The surface that the binder covered was made mostly of helices and the loops beside them. It included a cluster of serines, a hydrophobic stretch of isoleucine and valine, and a tyrosine with acidic side chains nearby. It belonged to an anti-sigma factor antagonist from a candidate division KSB1 bacterium, and the sequence used may be just one domain of that protein.

The target sequence was: MQLIANTAEGITTLNLHGKLDSFTSNRLQEELLGLLVEGARKVIVDFSQVDYISSAGIRVFYVAAQRLEEISGRMVFCALPPHVKKIFDIVDMSSEFKIFATPGEAFRHLREEVS

The starting design was a minibinder of 74 residues: GESLVARVSKEQARRLRAIADRFPEENGPSDNVLFTVRGGKVKLFFLAPPDNPEYESSKRLFDRRLAAVRAVLN

Structure prediction before any mutation:
């Protein structure tokens, strides 16, 4: 599992690679929360390179979302492969998170939010 | 899978989060049981496929969490 972060116009895009499960979730959580400590506030999570996600992987994003709410940040998702979309539909992630087809759409959405 | 999704009061949310904090070994990462308390909602899902080697242990975890959640919601 690898996380690659790029920031442009105050928007941080996280490109996740590999499996997001009980073996990788603690490292993922540490890296993601570390970015928030370093100042990330508007976050896009790009799932295009995610091979697999379990409930342990999903829980990381609930933890990050809670932290972002405390500091008035935002987190959106994009580019869900079919296997990620399947589990997100089962657990109704769209009721709590905005999900875009592409990183460009996600970026435009966050850029249009003033401040 | 089995699931529970419910809206909860602020007091119920506090009690549910305290359950999560009371048993940190039981709240470590699970691949097959999702338990979240956020935005005035509790979500609990059992996601183990039938052939998963952790199916029975995951079912026991889910059942324990379901009983605890139901006690808070009553």

A binder loop, P29 to N32, lay against the target's S22, S54, S55 and A56. Binder residues L34, F45 and L47 gathered around the target's V91, while the binder's T36, R38 and K43 met the target's Y62 and its surroundings.

All structures and binding outcomes here were computed, and none was checked by experiment. Each mutant was built on the best design so far, which I'll call the working design, and compared with it.

The first edit was F45D, on the binder's third strand, where the phenylalanine had rested against the target's V91. In the prediction, the change seemed to hurt a great deal. The mutant could not be placed reliably on the target, so there were no new contacts to examine. Presumably a short, charged side chain, which is costly to strip of water, was a poor partner for valine.

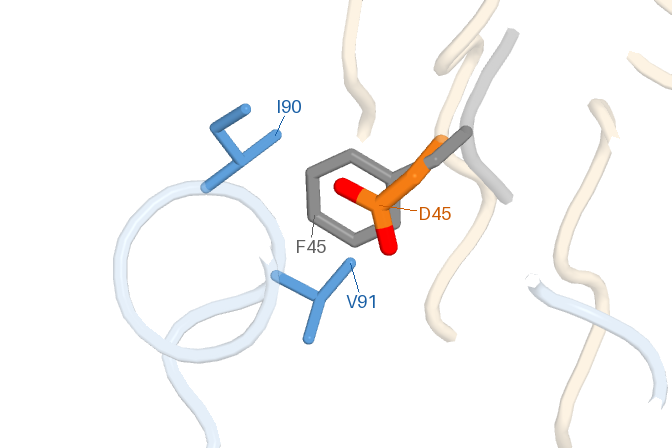
The F45D edit beside target I90 and V91, with the old side chain in gray, the new one in orange and the target's residues in blue. Each close-up shows one of several predicted models, with close polar atoms joined by dashes; the text counts only contacts that most of the models share.

Next came D31F, in the binder's loop. The aspartate had nestled against the target's S22 and S54 and hydrogen-bonded to both, including the backbone of S22, while its own backbone bonded to target S55. The predicted effect on the binder's hold was a much looser grip. No trustworthy bound arrangement emerged. A phenyl ring cannot accept hydrogen bonds as a carboxylate does, and losing them probably unmoored the loop.

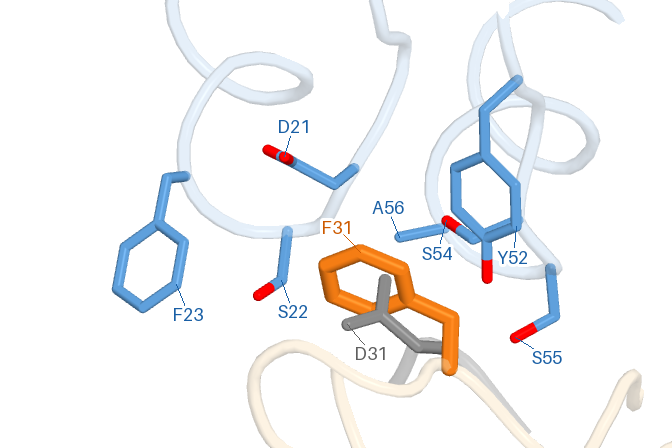
The D31F edit among target D21, S22, F23, Y52, S54, S55 and A56.

On the binder's second strand, R38I replaced an arginine that had leaned on the target's Y62 and formed salt bridges with its E69 and E96. Basically, this pushed predicted binding downward. The isoleucine touched target Y62 and Q66, and binder K41 picked up a salt bridge to target E96, but binder K43 lost its bond to the backbone of target V91. The short, branched side chain apparently offered too little surface to repay the lost charge pairing.

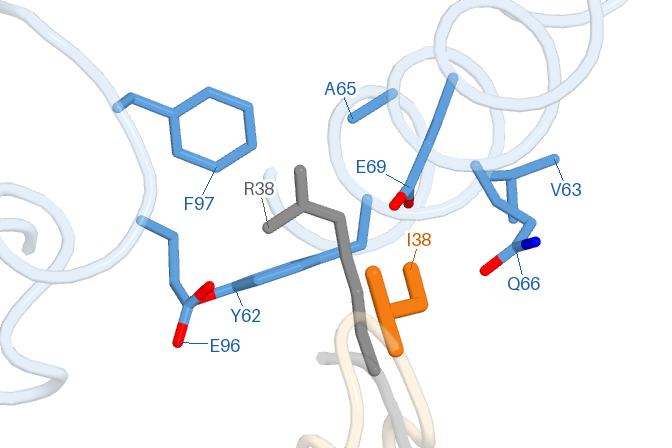
The R38I edit with target Y62, Q66, E69, E96 and their neighbours.

Back in the loop, D31S put a serine in place of the aspartate that bonded to the target's S22, S54 and S55. As modelled, this variant looked like a far worse binder than the working design. Its position on the target was too uncertain to read contacts from. Since a small polar residue had fared as badly as a large nonpolar one, the target's serines likely needed the reach and charge of the carboxylate itself.

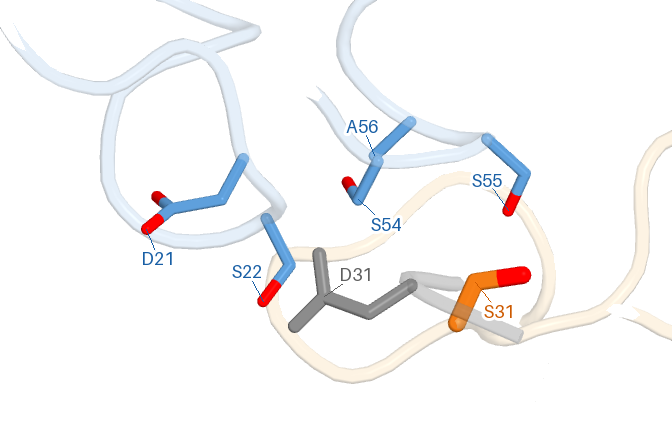
The D31S mutant laid onto the earlier design's pose, near target D21, S22, S54, S55 and A56.

F45W enlarged the binder ring that sat against the target's V91. Set against the working design, it was predicted to be weaker. The tryptophan kept V91 and also reached target I90, so the contacts alone did not explain the drop. Perhaps the bulkier ring fitted awkwardly.

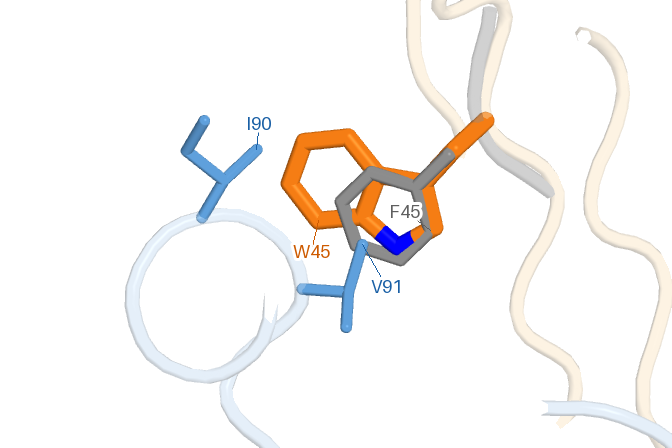
The F45W edit next to target I90 and V91.

P24Y altered the binder's first helix, at a proline that had made no lasting contact with the target. This change seemed to help predicted binding greatly. The tyrosine lay against the target's R59 and hydrogen-bonded to its N26. Aromatic rings pair well with the flat, charged end of arginine, so the helix had plausibly gained a foothold of its own, though removing the proline may also have mattered. P24Y was carried forward into the working design.

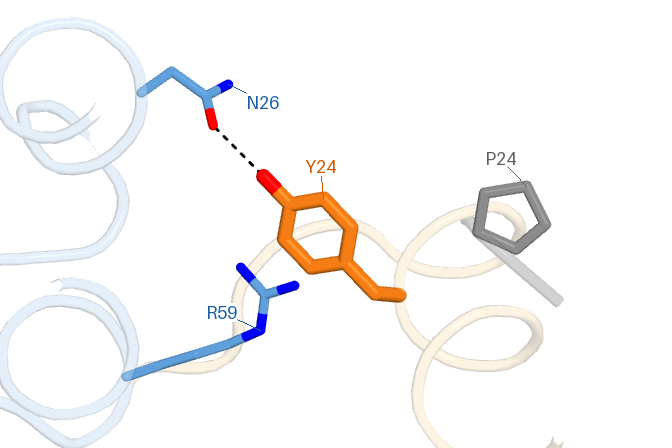
The P24Y edit with target N26 and R59, the old binder laid onto the new pose.

With that tyrosine in place, binder F45 touched both I90 and V91 of the target, and the next edit was F45R. The modelled hold on the target became looser. The arginine stayed against V91 and bonded to its backbone, but let go of I90. Although the binder's loop gained contacts, binder K43 lost its bonds to the backbone of target V91 and D92, and binder Y24 lost its bond to target N26. A long cation may have suited this nonpolar spot poorly and disturbed the nearby lysine.

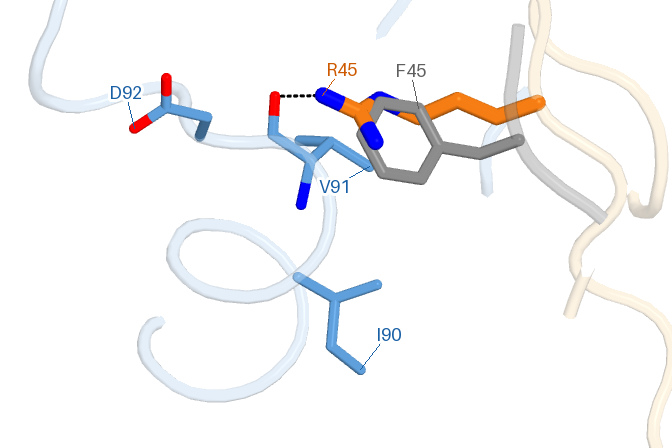
The F45R edit alongside target I90, V91 and D92.

A20E added an acid to the binder's first helix, where the alanine had had no regular partner on the target. Basically, it moved predicted binding nowhere, and it was not kept. The glutamate did meet the target's R59 in a salt bridge, but among other shifts, the bond from binder Y24 to target N26 disappeared. A salt bridge near solvent often earns little more than it costs in displaced water, which may have been the case here.

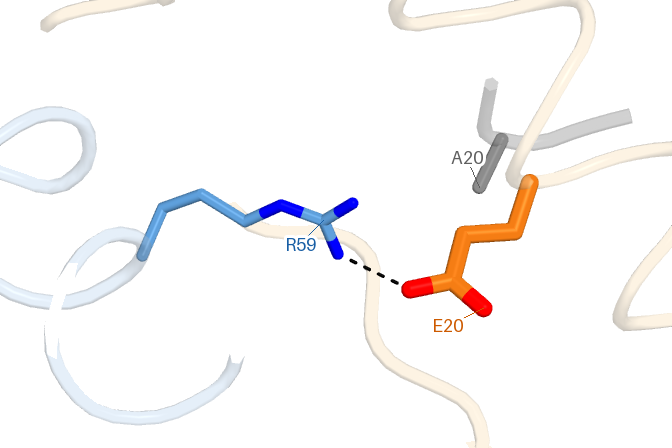
The A20E edit and target R59.

G39R placed an arginine in the loop after the binder's second strand, where the glycine had made no consistent contact. The variant looked like neither a better nor a worse binder than the working design in the prediction, so the glycine stayed. The arginine touched the target's E69 without forming a salt bridge, probably too peripheral a contact to count for much.

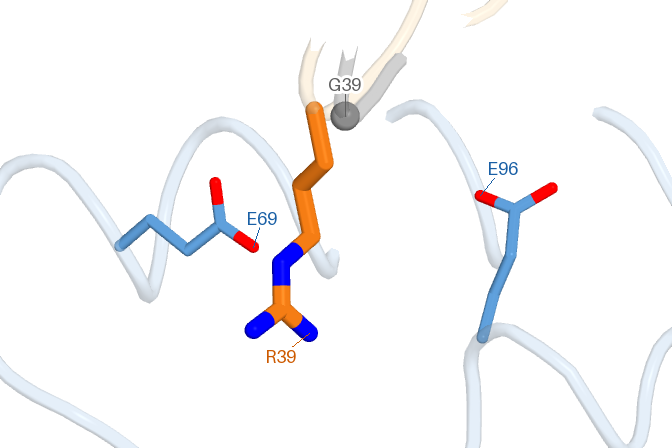
The G39R edit near target E69 and E96.

Then F45W was tried on the design carrying Y24, where the phenylalanine already contacted target I90 and V91. Compared with the working design, its computed binding was weaker. The tryptophan touched those same residues, and binder K43 added contact with target E96. Again the contacts gave no clear cause, but the repeat suggested that the fused ring was too bulky for the site.

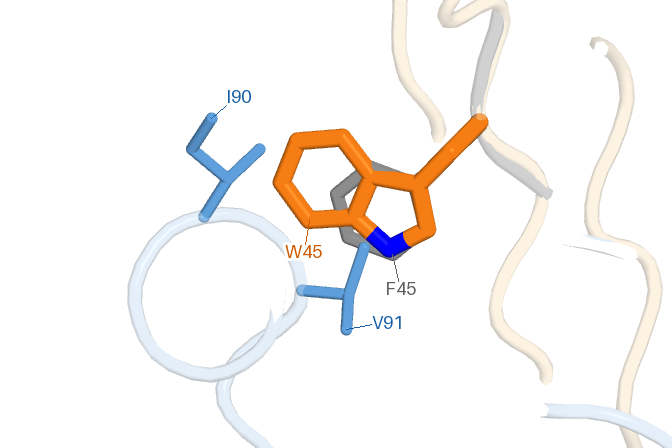
The F45W edit in the Y24 design, with target I90 and V91.

R38F returned to the second strand. In the working design, that arginine lay against the target's Y62 and F97, formed salt bridges with its E69 and E96, and bonded to the backbone of E96. The change seemed to help, by the prediction. The phenylalanine gave up the polar bonds but settled among target Y62, A65, Q66, E96 and F97, while binder K41 formed salt bridges with target D92 and E96. A broad, flat ring likely filled this site as isoleucine could not, with the lysine tending to the acids.

Among other shifts, binder Y24 lost its bond to target N26, which suggested that this bond was dispensable. R38F joined P24Y in the working design.

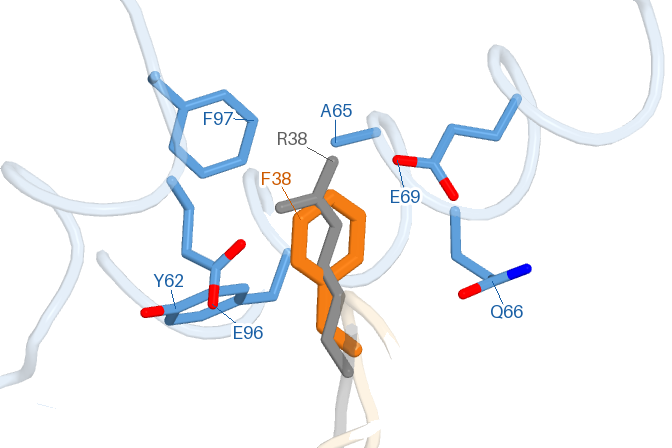
The R38F edit amid target Y62, A65, Q66, E69, E96 and F97.

F38K then restored a positive charge there, removing the ring that had contacted target Y62, A65, Q66, E96 and F97. The expected effect was a looser hold on the target. The lysine kept Y62, E96 and F97, but missed A65 and Q66 and made no salt bridge, and binder K43 rearranged its bonds. It appeared to supply neither the ring's coverage nor the arginine's charge pairing.

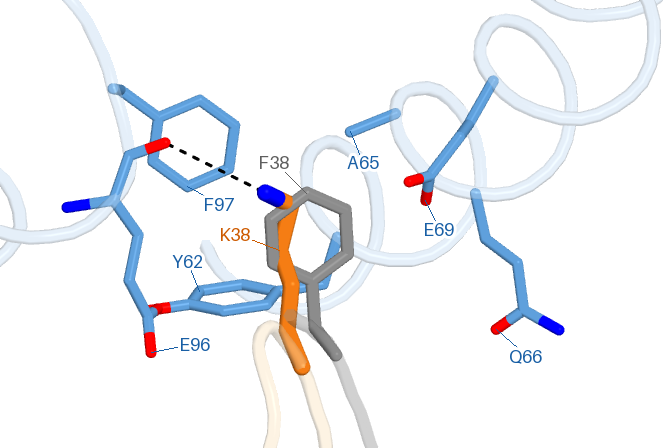
The F38K edit surrounded by target Y62, A65, Q66, E69, E96 and F97.

On the third strand, K43R exchanged a lysine that had hydrogen-bonded to the target's Y62 and formed salt bridges with its D92 and E96. In essence, this left predicted binding where it was, and the lysine remained. The arginine preserved the salt bridges and traded Y62 for a hydrogen bond to target S95. Positive charge beside these acids probably mattered more than which side chain delivered it.

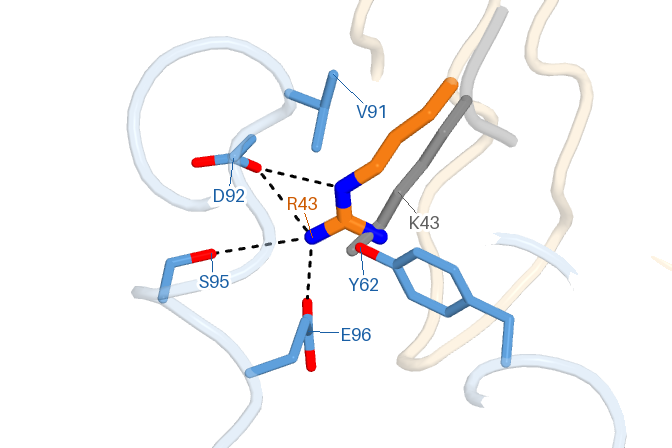
The K43R edit facing target Y62, V91, D92, S95 and E96.

F45M substituted a flexible chain for the binder's ring, which at this stage touched only the target's V91. The modelled variant looked no better and no worse a binder than the working design, and was set aside. Methionine held the same contact with V91, implying that a nonpolar side chain of similar size could do the job without being aromatic.

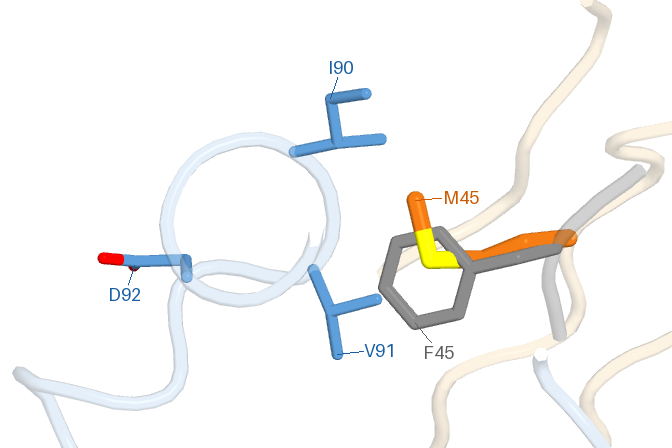
The F45M edit close to target I90, V91 and D92.

F45H put a smaller, more polar ring where the phenylalanine met target V91. Against the working design, it was predicted to be about equivalent, and it was not adopted. Histidine still rested on V91, while binder K43 gained hydrogen bonds to target S95 and the backbone of target D92. The position seemed to tolerate some polarity in a medium-sized side chain that was probably uncharged.

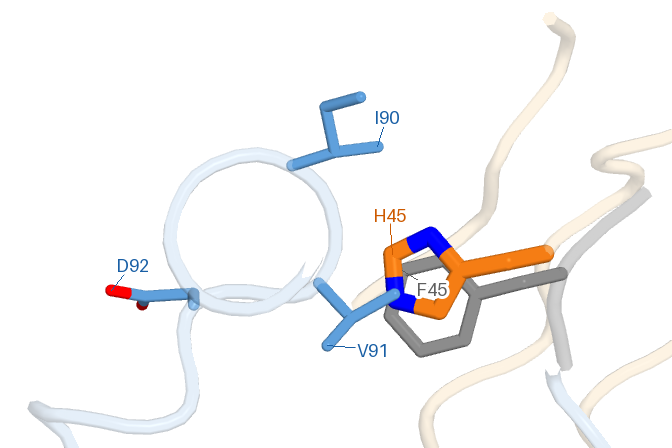
The F45H edit with target I90, V91 and D92.

G39R came up again, now next to binder F38, with the glycine only grazing the target's E96. The change seemed to do essentially nothing for predicted binding, and the working design stood. This time the arginine formed salt bridges with target E69 and E96 and bonded to the backbone of E96, while binder K41 lost its salt bridge to target D92. That loss, together with the cost of pinning down a flexible side chain, may have cancelled the gain.

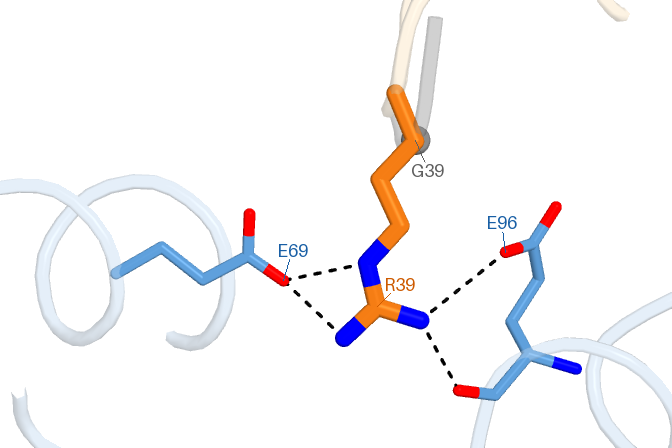
The G39R edit in the F38 design, beside target E69 and E96.

F45Y added a hydroxyl to the binder ring lying against target V91. The computed hold was neither tighter nor looser, so phenylalanine was retained. The tyrosine kept that contact and hydrogen-bonded to the V91 backbone and to target D92. However, binder K41 lost its salt bridge to D92, and binder K43 its bond to target Y62, so the edit seemed merely to exchange some polar contacts for others.

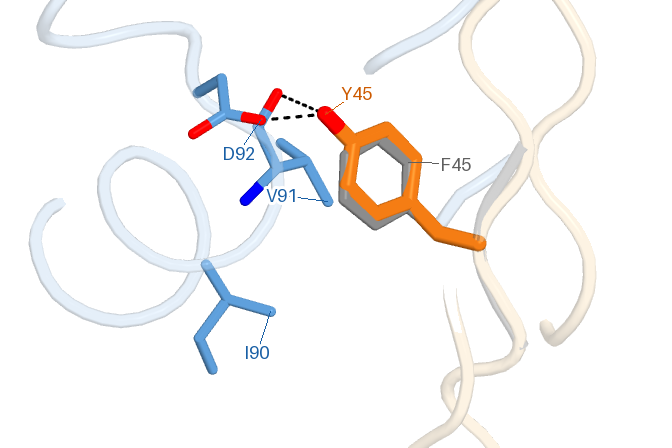
The F45Y edit near target I90, V91 and D92.

The best design overall therefore carried P24Y and R38F. It was predicted to bind far better than the starting design, and its interface was modelled with confidence.

Its sequence was: GESLVARVSKEQARRLRAIADRFYEENGPSDNVLFTVFGGKVKLFFLAPPDNPEYESSKRLFDRRLAAVRAVLN

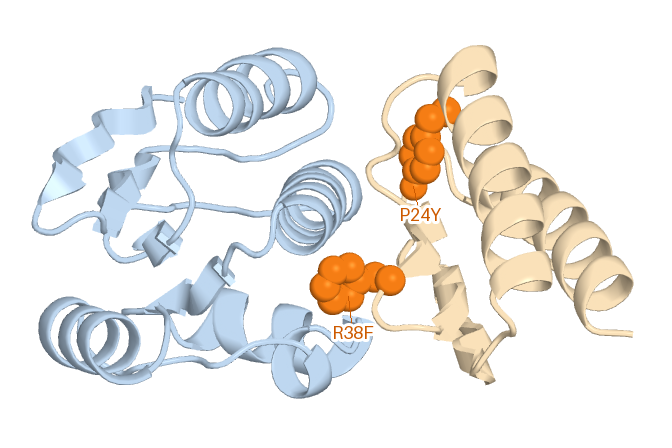
The whole final complex, with the target in pale blue, the binder in pale orange and the side chains changed by P24Y and R38F as orange spheres.

So what did this target want from a binder? The predictions favored an aspartate at binder position 31, bonded into the target's serines, a tyrosine at 24 against target R59, and a phenylalanine at 38 beside target Y62 and F97. At binder position 43, lysine and arginine served about equally opposite target D92 and E96. At 45, the predictions favored a medium-sized, uncharged side chain over target V91, with phenylalanine, methionine, histidine and tyrosine all comparable. Binder P29, S30, L34, T36, K41 and L47 completed the interface, but were never varied.

The predictions argued against serine or phenylalanine at binder position 31, isoleucine or lysine at 38, and a charge or a tryptophan at 45. Extra salt bridges from positions 20 and 39 bought nothing appreciable. The predicted gains came from laying aromatic rings against the target's helices while keeping the aspartate's hydrogen bonds intact.